Designing a minibinder against RecX

The surface this binder covers on RecX, a regulatory protein from Methanomicrobia, is made of several helices and the loops that join them. It is rich in lysines, with exposed hydrophobic side chains and polar backbone groups among them. The binder is a helical miniprotein of 90 residues.

Target sequence: MAEIAPAEAIRLFEERMAQGRYREAAKIREDYSLSAEPLQDAVRREYSRVLGIGEYSLAAELAKEYGLSKKMVVEAASRSFVRKVDGEQYKAAAEFAKKYDLPPEMVREAAIRAYNKSMDFGLAKNAADIAVDFELPDDMRIAAAEKAFAAHMDSGLYNKALKVAREYGLSPDLLREAETKAKGRR

Starting binder sequence: DKKELKEEIYKVIFEIAQNNGDDPKKTAKLIAELAVLISQYFGLDEEEVEKKLRKLFARPGVNTVVLAQMKAVKNEETFEKFVKELLKSA

Predicted complex (target, then binder):
Amino acid sequence: MAEIAPAEAIRLFEERMAQGRYREAAKIREDYSLSAEPLQDAVRREYSRVLGIGEYSLAAELAKEYGLSKKMVVEAASRSFVRKVDGEQYKAAAEFAKKYDLPPEMVREAAIRAYNKSMDFGLAKNAADIAVDFELPDDMRIAAAEKAFAAHMDSGLYNKALKVAREYGLSPDLLREAETKAKGRR
Amino acid sequence: DKKELKEEIYKVIFEIAQNNGDDPKKTAKLIAELAVLISQYFGLDEEEVEKKLRKLFARPGVNTVVLAQMKAVKNEETFEKFVKELLKSA
């Protein structure tokens, strides 16, 4: 690789960023150890362009990676969050909101909807895991875990039922029931 | 065990449909896992199953259709019909 002046490295970064070649732009920044400040005008221009065409997650990522204002990060991330919620991608919305430090109530609201969707599909273990991952109320976590346990017991999956009971600290009676049936299973 | 495979297959399909398009790397991993599980359940060629699944989940709007179809799964018979139709439509 030929050595080039810092100004030329910045120009190459600007060219790649404007072309949407983000991995190559990032590599130029890394290879030439470019500080963020001289790159931000080019990144702001690309941010504005991708925001204007509805690429909100990409805009948020660019803003965060290159240290654009918090206001710009939050604006793009909030729009991406709303789009995900509108598309009923509730778990993805909750994870996204957490990643971009959106208000905790947004994370919680999306997580509750993700929990409810999992419960609606009979995936109570997934709902219990969501309750843990997003610190939902204990009663939601326990309710989902008990439902997962019951579903496994009804299906004859006694080892899975036992695993749920241990993981979520379900009552000793439930633990004992699952242990007895798991030992008796062929 | 077919009961355990059925449960895992159903769960992985749900995760793909719920997250499709949001994290392509995660989706690709889930599709590979699903192909292993389906091939084990039905005695099918894993590479052919994976190819069909990639094709299926690349279709715009497919996630809504898949989630709607999943709600009709009540037992082993409806489960097998559901999965076979997915592979057939790919």
């Amino acid at each position: 690789m030929a050595e080039i002046a810092p100004a030329e490295a910045i120009r190459l970064f600007e060219e790649r960023m404007a072309q949407g070649r983000y991995r190559e732009a990032a590599k130029i920044r890394e290879d030439y150890s470019l500080s963020a400040e001289p790159l931000q005008d080019a990144v702001r221009r690309e941010y504005s362009r991708v925001l204007g065409i509805g690429e909100y997650s990409l805009a948020a990522e660019l803003a965060k990676e290159y240290g654009l204002s918090k206001k710009m990060v939050v604006e793009a991330a909030s729009r991406s969050f709303v789009r995900k919620v509108d598309g009923e991608q509730y778990k993805a919305a909750a994870e996204f909101a957490k990643k971009y430090d959106l208000p905790p109530e947004m994370v919680r609201e999306a997580a509750i909807r993700a929990y409810n969707k999992s419960m609606d599909f009979g995936l109570a273990k997934n709902a219990a895991d969501i309750a843990v991952d997003f610190e939902l109320p204990d009663d939601m976590r326990i309710a989902a875990a008990e439902k997962a346990f019951a579903a496994h017991m009804d299906s004859g999956l006694y080892n899975k039922a036992l695993k749920v009971a241990r993981e979520y600290g379900l009552s000793p009676d439930l633990l004992r029931e699952a242990e007895t049936k798991a030992k008796g299973r062929r | 065990d077919k009961k355990e495979l059925k449960e895992e297959i159903y769960k992985v399909i749900f995760e793909i449909a719920q997250n499709n398009g949001d994290d392509p790397k995660k989706t690709a991993k889930l599709i590979a896992e699903l192909a292993v599980l389906i091939s084990q359940y039905f005695g099918l060629d894993e590479e052919e199953v994976e190819k069909k699944l990639r094709k299926l989940f690349a279709r715009p709007g497919v996630n809504t259709v898949v989630l709607a179809q999943m709600k009709a799964v009540k037992n082993e018979e409806t489960f097998e019909k559901f999965v076979k139709e997915l592979l057939k439509s790919a």

At the outset, the binder meets RecX with helix 1, the loop after it, and helix 4. Each step makes one or two mutations in the parent, meaning the best design so far. All the complexes are computer models, and the binding outcomes drawn from them are predictions, not measurements.

1. Problem: What do E7D in helix 1 and K71Q in helix 4 do together? Solution: Predicted affinity is lower, so the parent stays. The binder's Glu7 has a hydrogen bond to the target's His152 and a salt bridge to its Lys160, while binder Lys71 pairs with target Asp120 and rests against Phe121. The variant cannot be placed reliably. Shortening one charged side chain and neutralizing the other may weaken both pairings, but their effects cannot be separated.

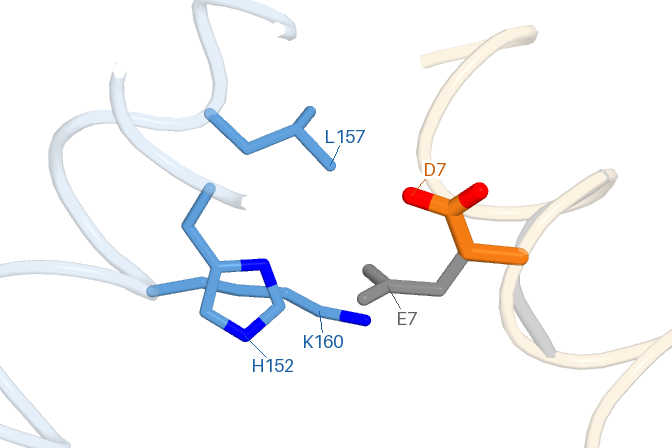
E7D, overlaid on the parent's pose, with the old side chain gray, the new one orange, and the target's His152, Leu157 and Lys160 blue. Here and below, any dashes link polar atoms that lie close in one sampled model; a bond that most other predictions lack is treated as absent in the text.

2. Problem: How does N63S, in helix 4, fare? Solution: It scores level with the parent and is not kept. Neither asparagine nor serine holds a lasting contact with RecX here. A hydrogen bond from the backbone of binder Asn20 to target Gln89 disappears, at no evident cost.

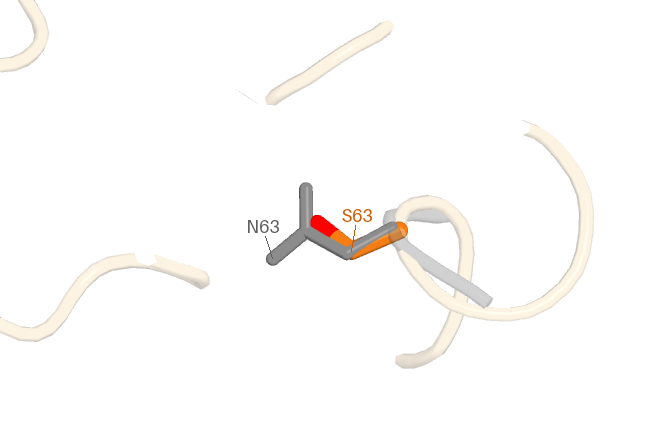
N63S, with no target residue near enough to draw.

3. Problem: What happens when V65E puts a charge in helix 4? Solution: Predicted affinity is essentially unchanged, and the parent remains. Neither valine nor glutamate engages the target consistently, which probably explains why such a big change in chemistry matters so little.

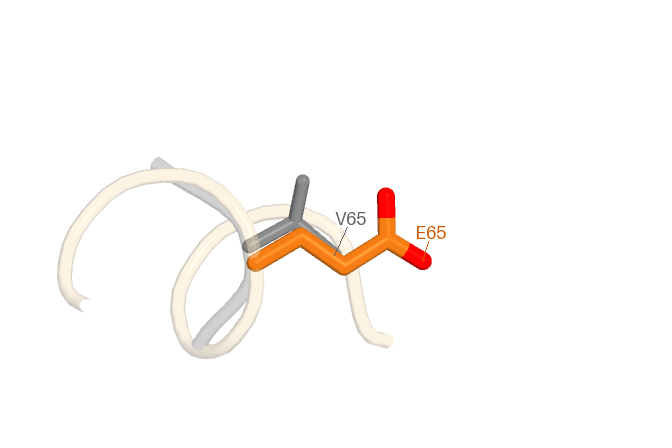
V65E, with no target residue within drawing range.

4. Problem: What comes of pairing Y10W in helix 1 with D22N in the following loop? Solution: The pair comes out behind in the prediction and is dropped. In the parent, Tyr10 hydrogen-bonds to the backbone of target Phe121 and lies against Leu123. Binder Asp22 forms a salt bridge with target Lys84 and touches Ala92. The model finds no convincing placement for the variant, so the bulkier ring, the lost charge or both could be responsible.

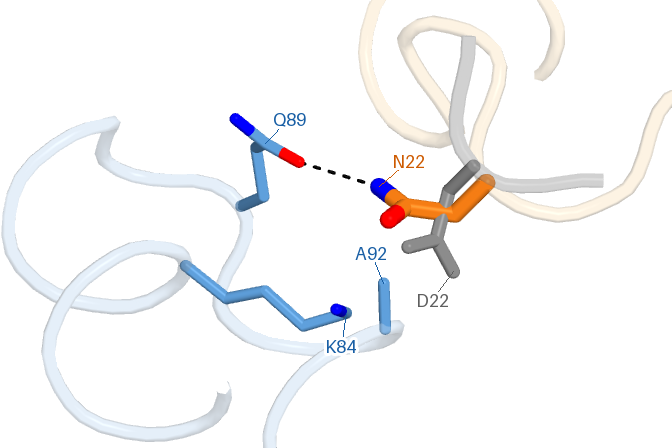
D22N beside the target's Lys84, Gln89 and Ala92.

5. Problem: How does the design respond to Q18E in helix 1? Solution: Predicted affinity is much higher, and this becomes the parent. Gln18 only grazes the target's Gln89, Lys91 and Lys117, and Glu18 does likewise, adding a light touch on Tyr90. Elsewhere, binder Lys11 meets target Leu123, while binder Asn20 loses its backbone bond to target Gln89. These contacts hardly explain so large a gain, though a negative charge plausibly suits the nearby lysines.

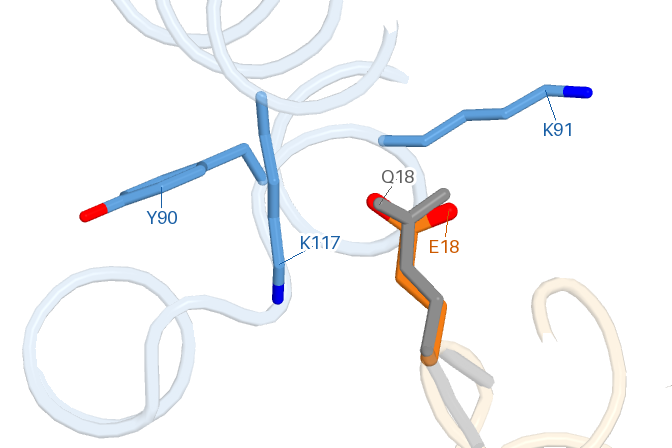
Q18E with the target's Tyr90, Lys91 and Lys117.

6. Problem: What is the effect of T64K and L67T, both in helix 4? Solution: The variant scores above the parent, and both mutations carry forward. Lys64 brushes target Asp86, where Thr64 has no stable partner, and Thr67 keeps leucine's contact with target Phe121. The binder's Tyr10 also settles against Phe121, as its Lys11 leaves target Leu123. Contacts with target Gln89 shift from binder Asn19 and Asn20 to Ala17 and Glu18. The gain may reflect this wider adjustment, and neither mutation can claim it alone.

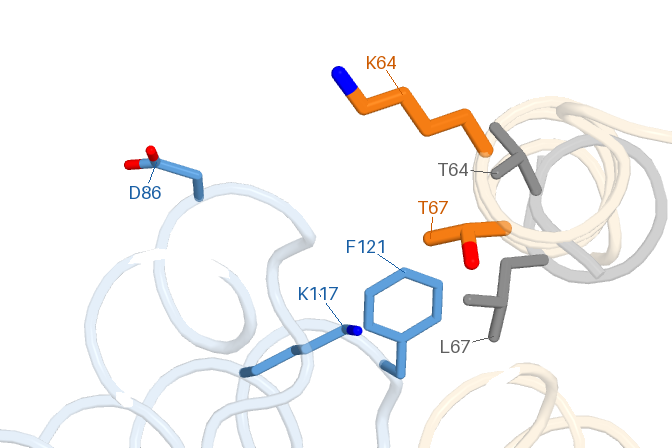
L67T and T64K with the target's Asp86, Lys117 and Phe121.

7. Problem: What does M70G do in helix 4? Solution: By the model, the variant is far less likely to bind, so methionine stays. Met70 lies against the ring of target Phe121, and with glycine there is no dependable bound arrangement. Glycine offers no side chain to cover the ring and tends to destabilize helices, and either effect could account for the loss.

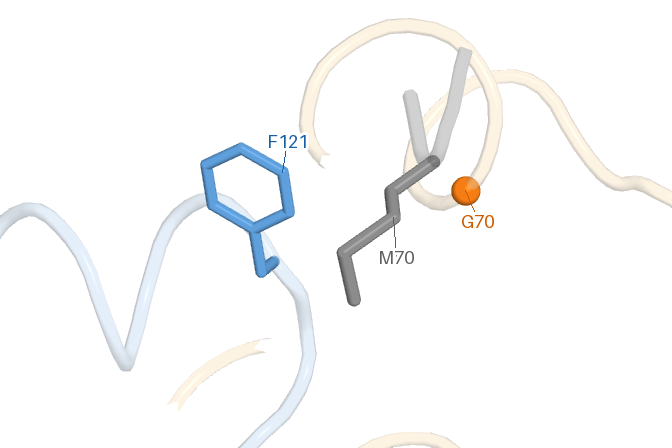
M70G, overlaid on the parent's pose, beside the target's Phe121.

8. Problem: How do Y10T and F14D, a turn apart in helix 1, affect the design? Solution: They come out far behind in the prediction and are discarded. Both of the parent's rings lie against the target's Phe121 and Leu123, and Phe14 also meets target Lys117. Neither replacement keeps a stable contact, and the binder sits differently. Small polar side chains appear to be poor partners for this hydrophobic patch.

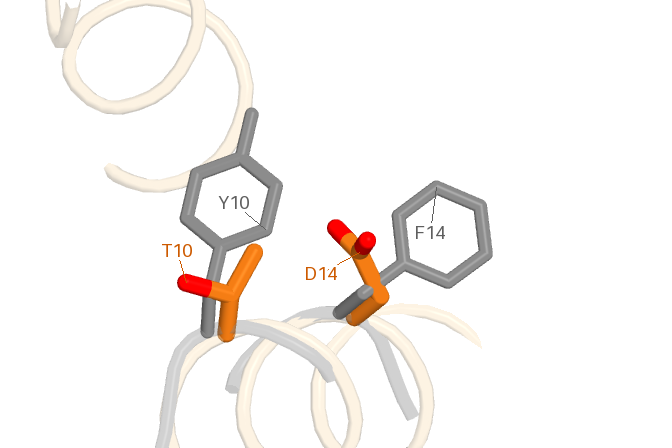
F14D and Y10T, with the parent overlaid on the variant's pose and no target residue near enough to draw.

9. Problem: What follows from N20V and D22Q in the loop after helix 1? Solution: Together they are expected to enhance affinity, and both join the parent. Val20 retains the backbone hydrogen bond that Asn20 makes to target Gln89 in this parent. Gln22 trades aspartate's salt bridge with target Lys84 for hydrogen bonds to Lys84 and Gln89. In helix 4, binder Asn63 now bonds to the backbone of target Gly87, and binder Lys64 meets target Glu88. This broader polar network may explain the pair's advantage.

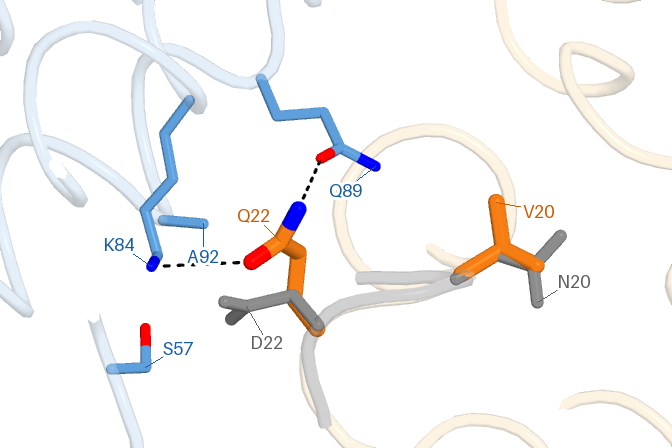
D22Q and N20V with the target's Ser57, Lys84, Gln89 and Ala92.

10. Problem: What if A17K in helix 1 is combined with N63S in helix 4? Solution: The variant scores far below the parent and is set aside. Lys17 keeps alanine's backbone bond to target Gln89 but brings a positive charge close to target Lys117. Ser63 loses asparagine's bond to target Gly87, and the binder's Glu18 and Lys64 lose theirs to the target backbone. Repulsion is a plausible cause. Still, step 2 does not clear N63S, because Asn63 had no bond to lose in that parent.

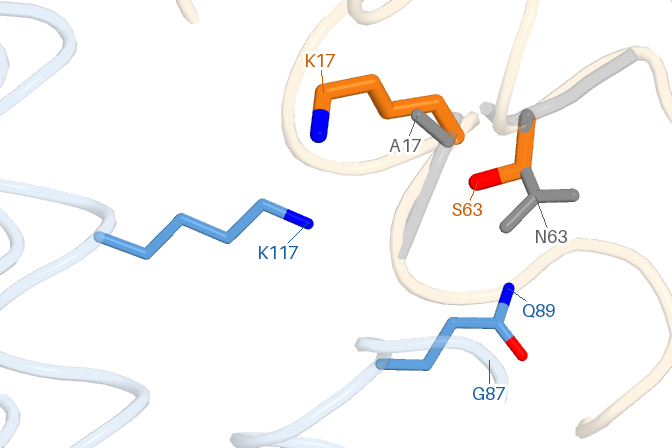
A17K and N63S with the target's Gly87, Gln89 and Lys117.

11. Problem: How does Y10L fare on its own in helix 1? Solution: It is expected to reduce affinity, so tyrosine is retained. Tyr10 spans the target's Phe121 and Leu123, whereas leucine only skims Leu123. New contacts elsewhere, including a salt bridge from binder Glu15 to target Lys91, do not make up the difference. The position seems to need tyrosine's reach and shape as well as its hydrophobicity.

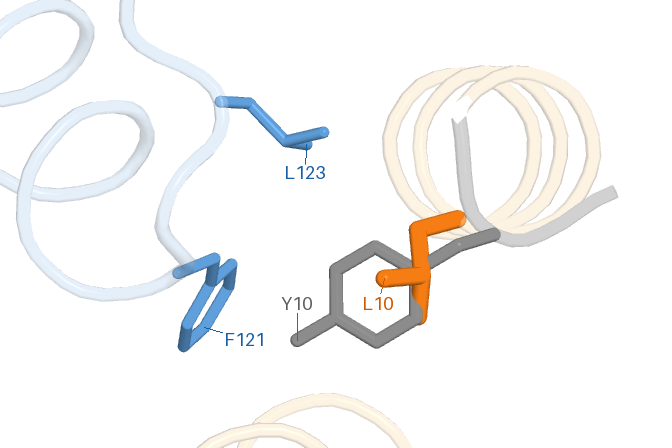
Y10L next to the target's Phe121 and Leu123.

12. Problem: What happens when E18D shortens this helix 1 acid by one carbon? Solution: The variant comes out ahead in the prediction and becomes the parent. By now, Glu18 hydrogen-bonds to the backbone of the target's Tyr90 and Lys91 and forms a salt bridge with its Lys117. Asp18 gives up that bridge, but extends the backbone bonding to target Ala92 and nestles against Lys91 as well as Gln89. Backbone NH groups at the start of a helix are good partners for a carboxylate, and the shorter acid probably fits them better.

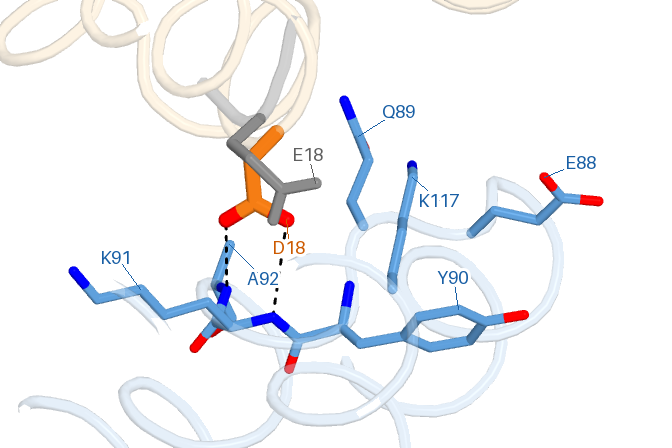
E18D among the target's Glu88, Gln89, Tyr90, Lys91, Ala92 and Lys117.

13. Problem: What does D18S do at the same position? Solution: Predicted affinity is much lower, and aspartate stays. Serine loses the hydrogen bonds to the target backbone from Tyr90 to Ala92, leaving only faint contact with Gln89 and Ala92. Since both glutamine and serine trail an acid here, the negative charge is likely central to this site.

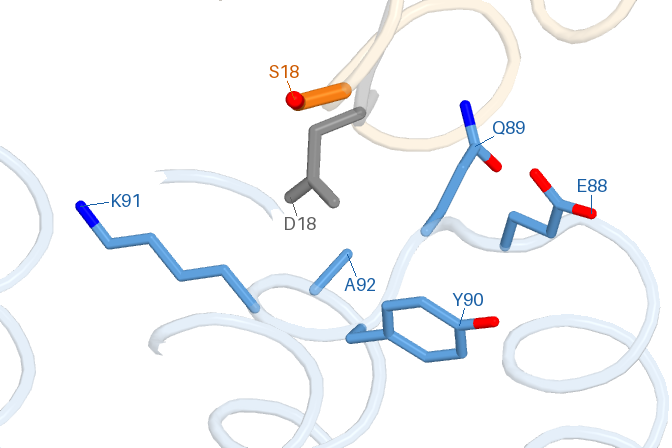
D18S with the target's residues from Glu88 to Ala92.

14. Problem: How do E7D and F14I, both in helix 1, compare with the parent? Solution: They score far below it, and neither is kept. Asp7 loses glutamate's salt bridge to target Lys160 and merely brushes Leu123. Ile14 still meets the target's Phe121 and Leu123, but lacks phenylalanine's contacts with its Lys117 and Ser118. Both replacements seem to fall short of their partners, though their shares of the loss are unknown.

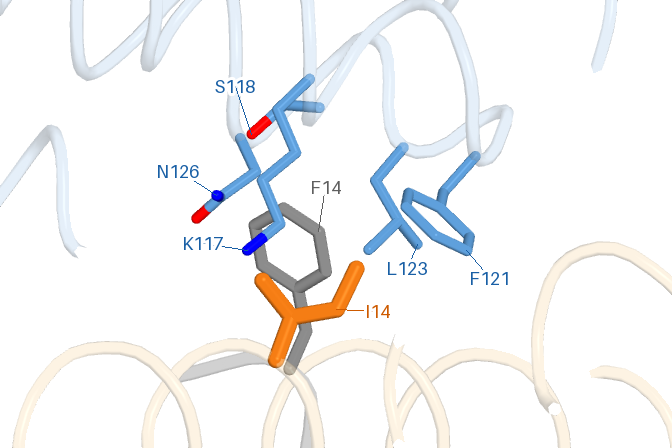
F14I with the target's Lys117, Ser118, Phe121, Leu123 and Asn126.

15. Problem: What results from F14E in helix 1 with T67R in helix 4? Solution: The model makes binding far less likely, and the parent stands. Phe14 sits among the target's Lys117, Ser118, Phe121 and Leu123, and binder Thr67 touches Phe121 too. The variant adopts another orientation, in which neither new residue holds on to RecX. Charged groups are costly to bury, which probably makes this pair a poor match for the patch.

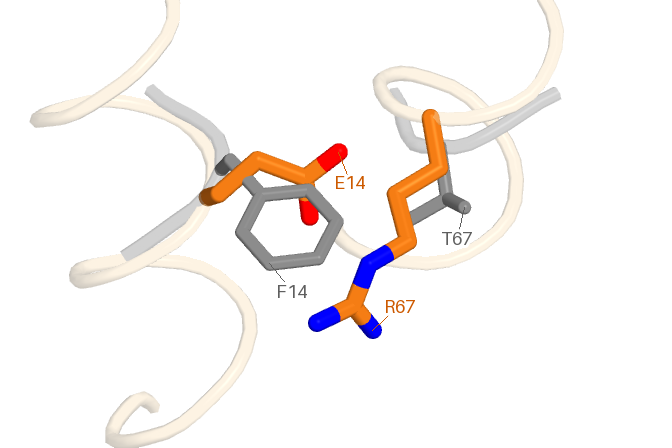
F14E and T67R, with the parent superimposed on the variant's pose and no target residue within drawing range.

16. Problem: What about Q22R in the loop together with K71V in helix 4? Solution: This pair comes out behind in the prediction and is not adopted. Arg22 keeps glutamine's hydrogen bond to target Gln89, but loses the one to Lys84 and places a positive charge beside the target's Arg83 and Lys84. Val71 touches target Phe121, as lysine does. Repulsion at the loop is the more visible explanation, although a cost from valine cannot be excluded.

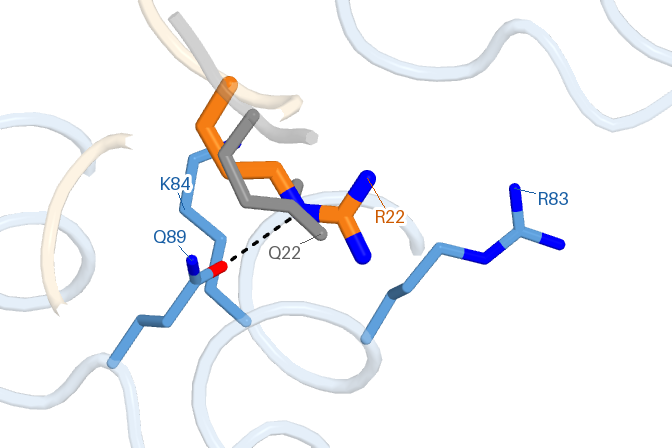
Q22R near the target's Arg83, Lys84 and Gln89.

17. Problem: What does D1Y do at the binder's N-terminus? Solution: Predicted affinity stays about the same, so the parent is retained. Asp1 makes only glancing contact with target Leu157, and tyrosine finds no lasting partner. This end of the chain appears peripheral to the interface.

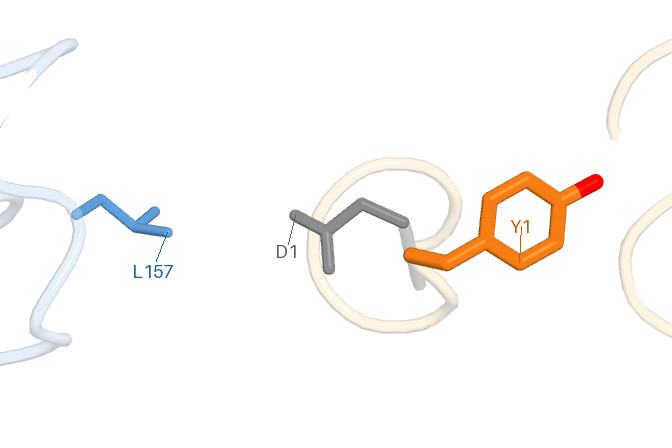
D1Y with the target's Leu157.

The best design overall comes from step 12, and its predicted affinity is far higher than that of the start. It carries Q18D (by way of Q18E), N20V, D22Q, T64K and L67T, and its interface is modeled with confidence.

Final binder sequence: DKKELKEEIYKVIFEIADNVGQDPKKTAKLIAELAVLISQYFGLDEEEVEKKLRKLFARPGVNKVVTAQMKAVKNEETFEKFVKELLKSA

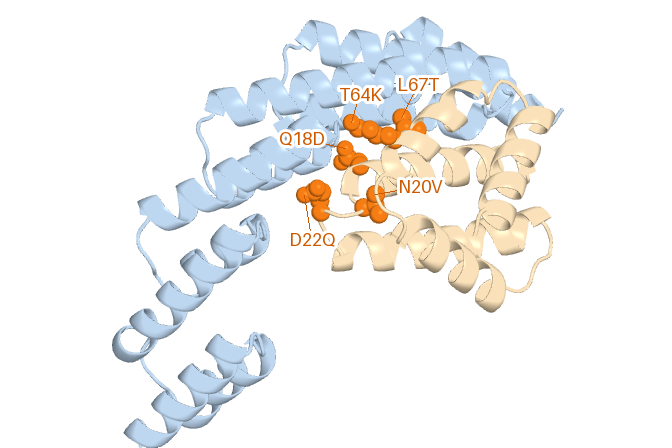
The whole final complex, with the target pale blue, the binder pale orange, and the side chains that differ from the start as orange spheres.

What does RecX want from a binder? The predictions favor, first, a close cover over the target's Phe121 and Leu123. The binder supplies it with aromatic rings at Tyr10 and Phe14 and a long hydrophobic side chain at Met70, flanked by Thr67 and Lys71. Single mutations support Tyr10 and Met70, while the case for Phe14 rests on paired ones.

Second, they favor an acid at binder position 18, preferably aspartate, facing the target backbone from Tyr90 to Ala92. Around it, the binder's Gln22 and the backbones of its Ala17 and Val20 hydrogen-bond to target Gln89, and binder Asn63 bonds to target Gly87. Salt bridges from binder Glu7 to target Lys160 and from binder Lys26 to target Glu95 complete the modeled interface.

The predictions disfavor shrinking the side chains that cover the hydrophobic patch at binder positions 10, 14 and 70, and removing the acid at 18. On the evidence of paired mutations, they also argue against an acid at 14, a shorter acid at 7, and positive charges at 17 or 22, where the target already presents its own.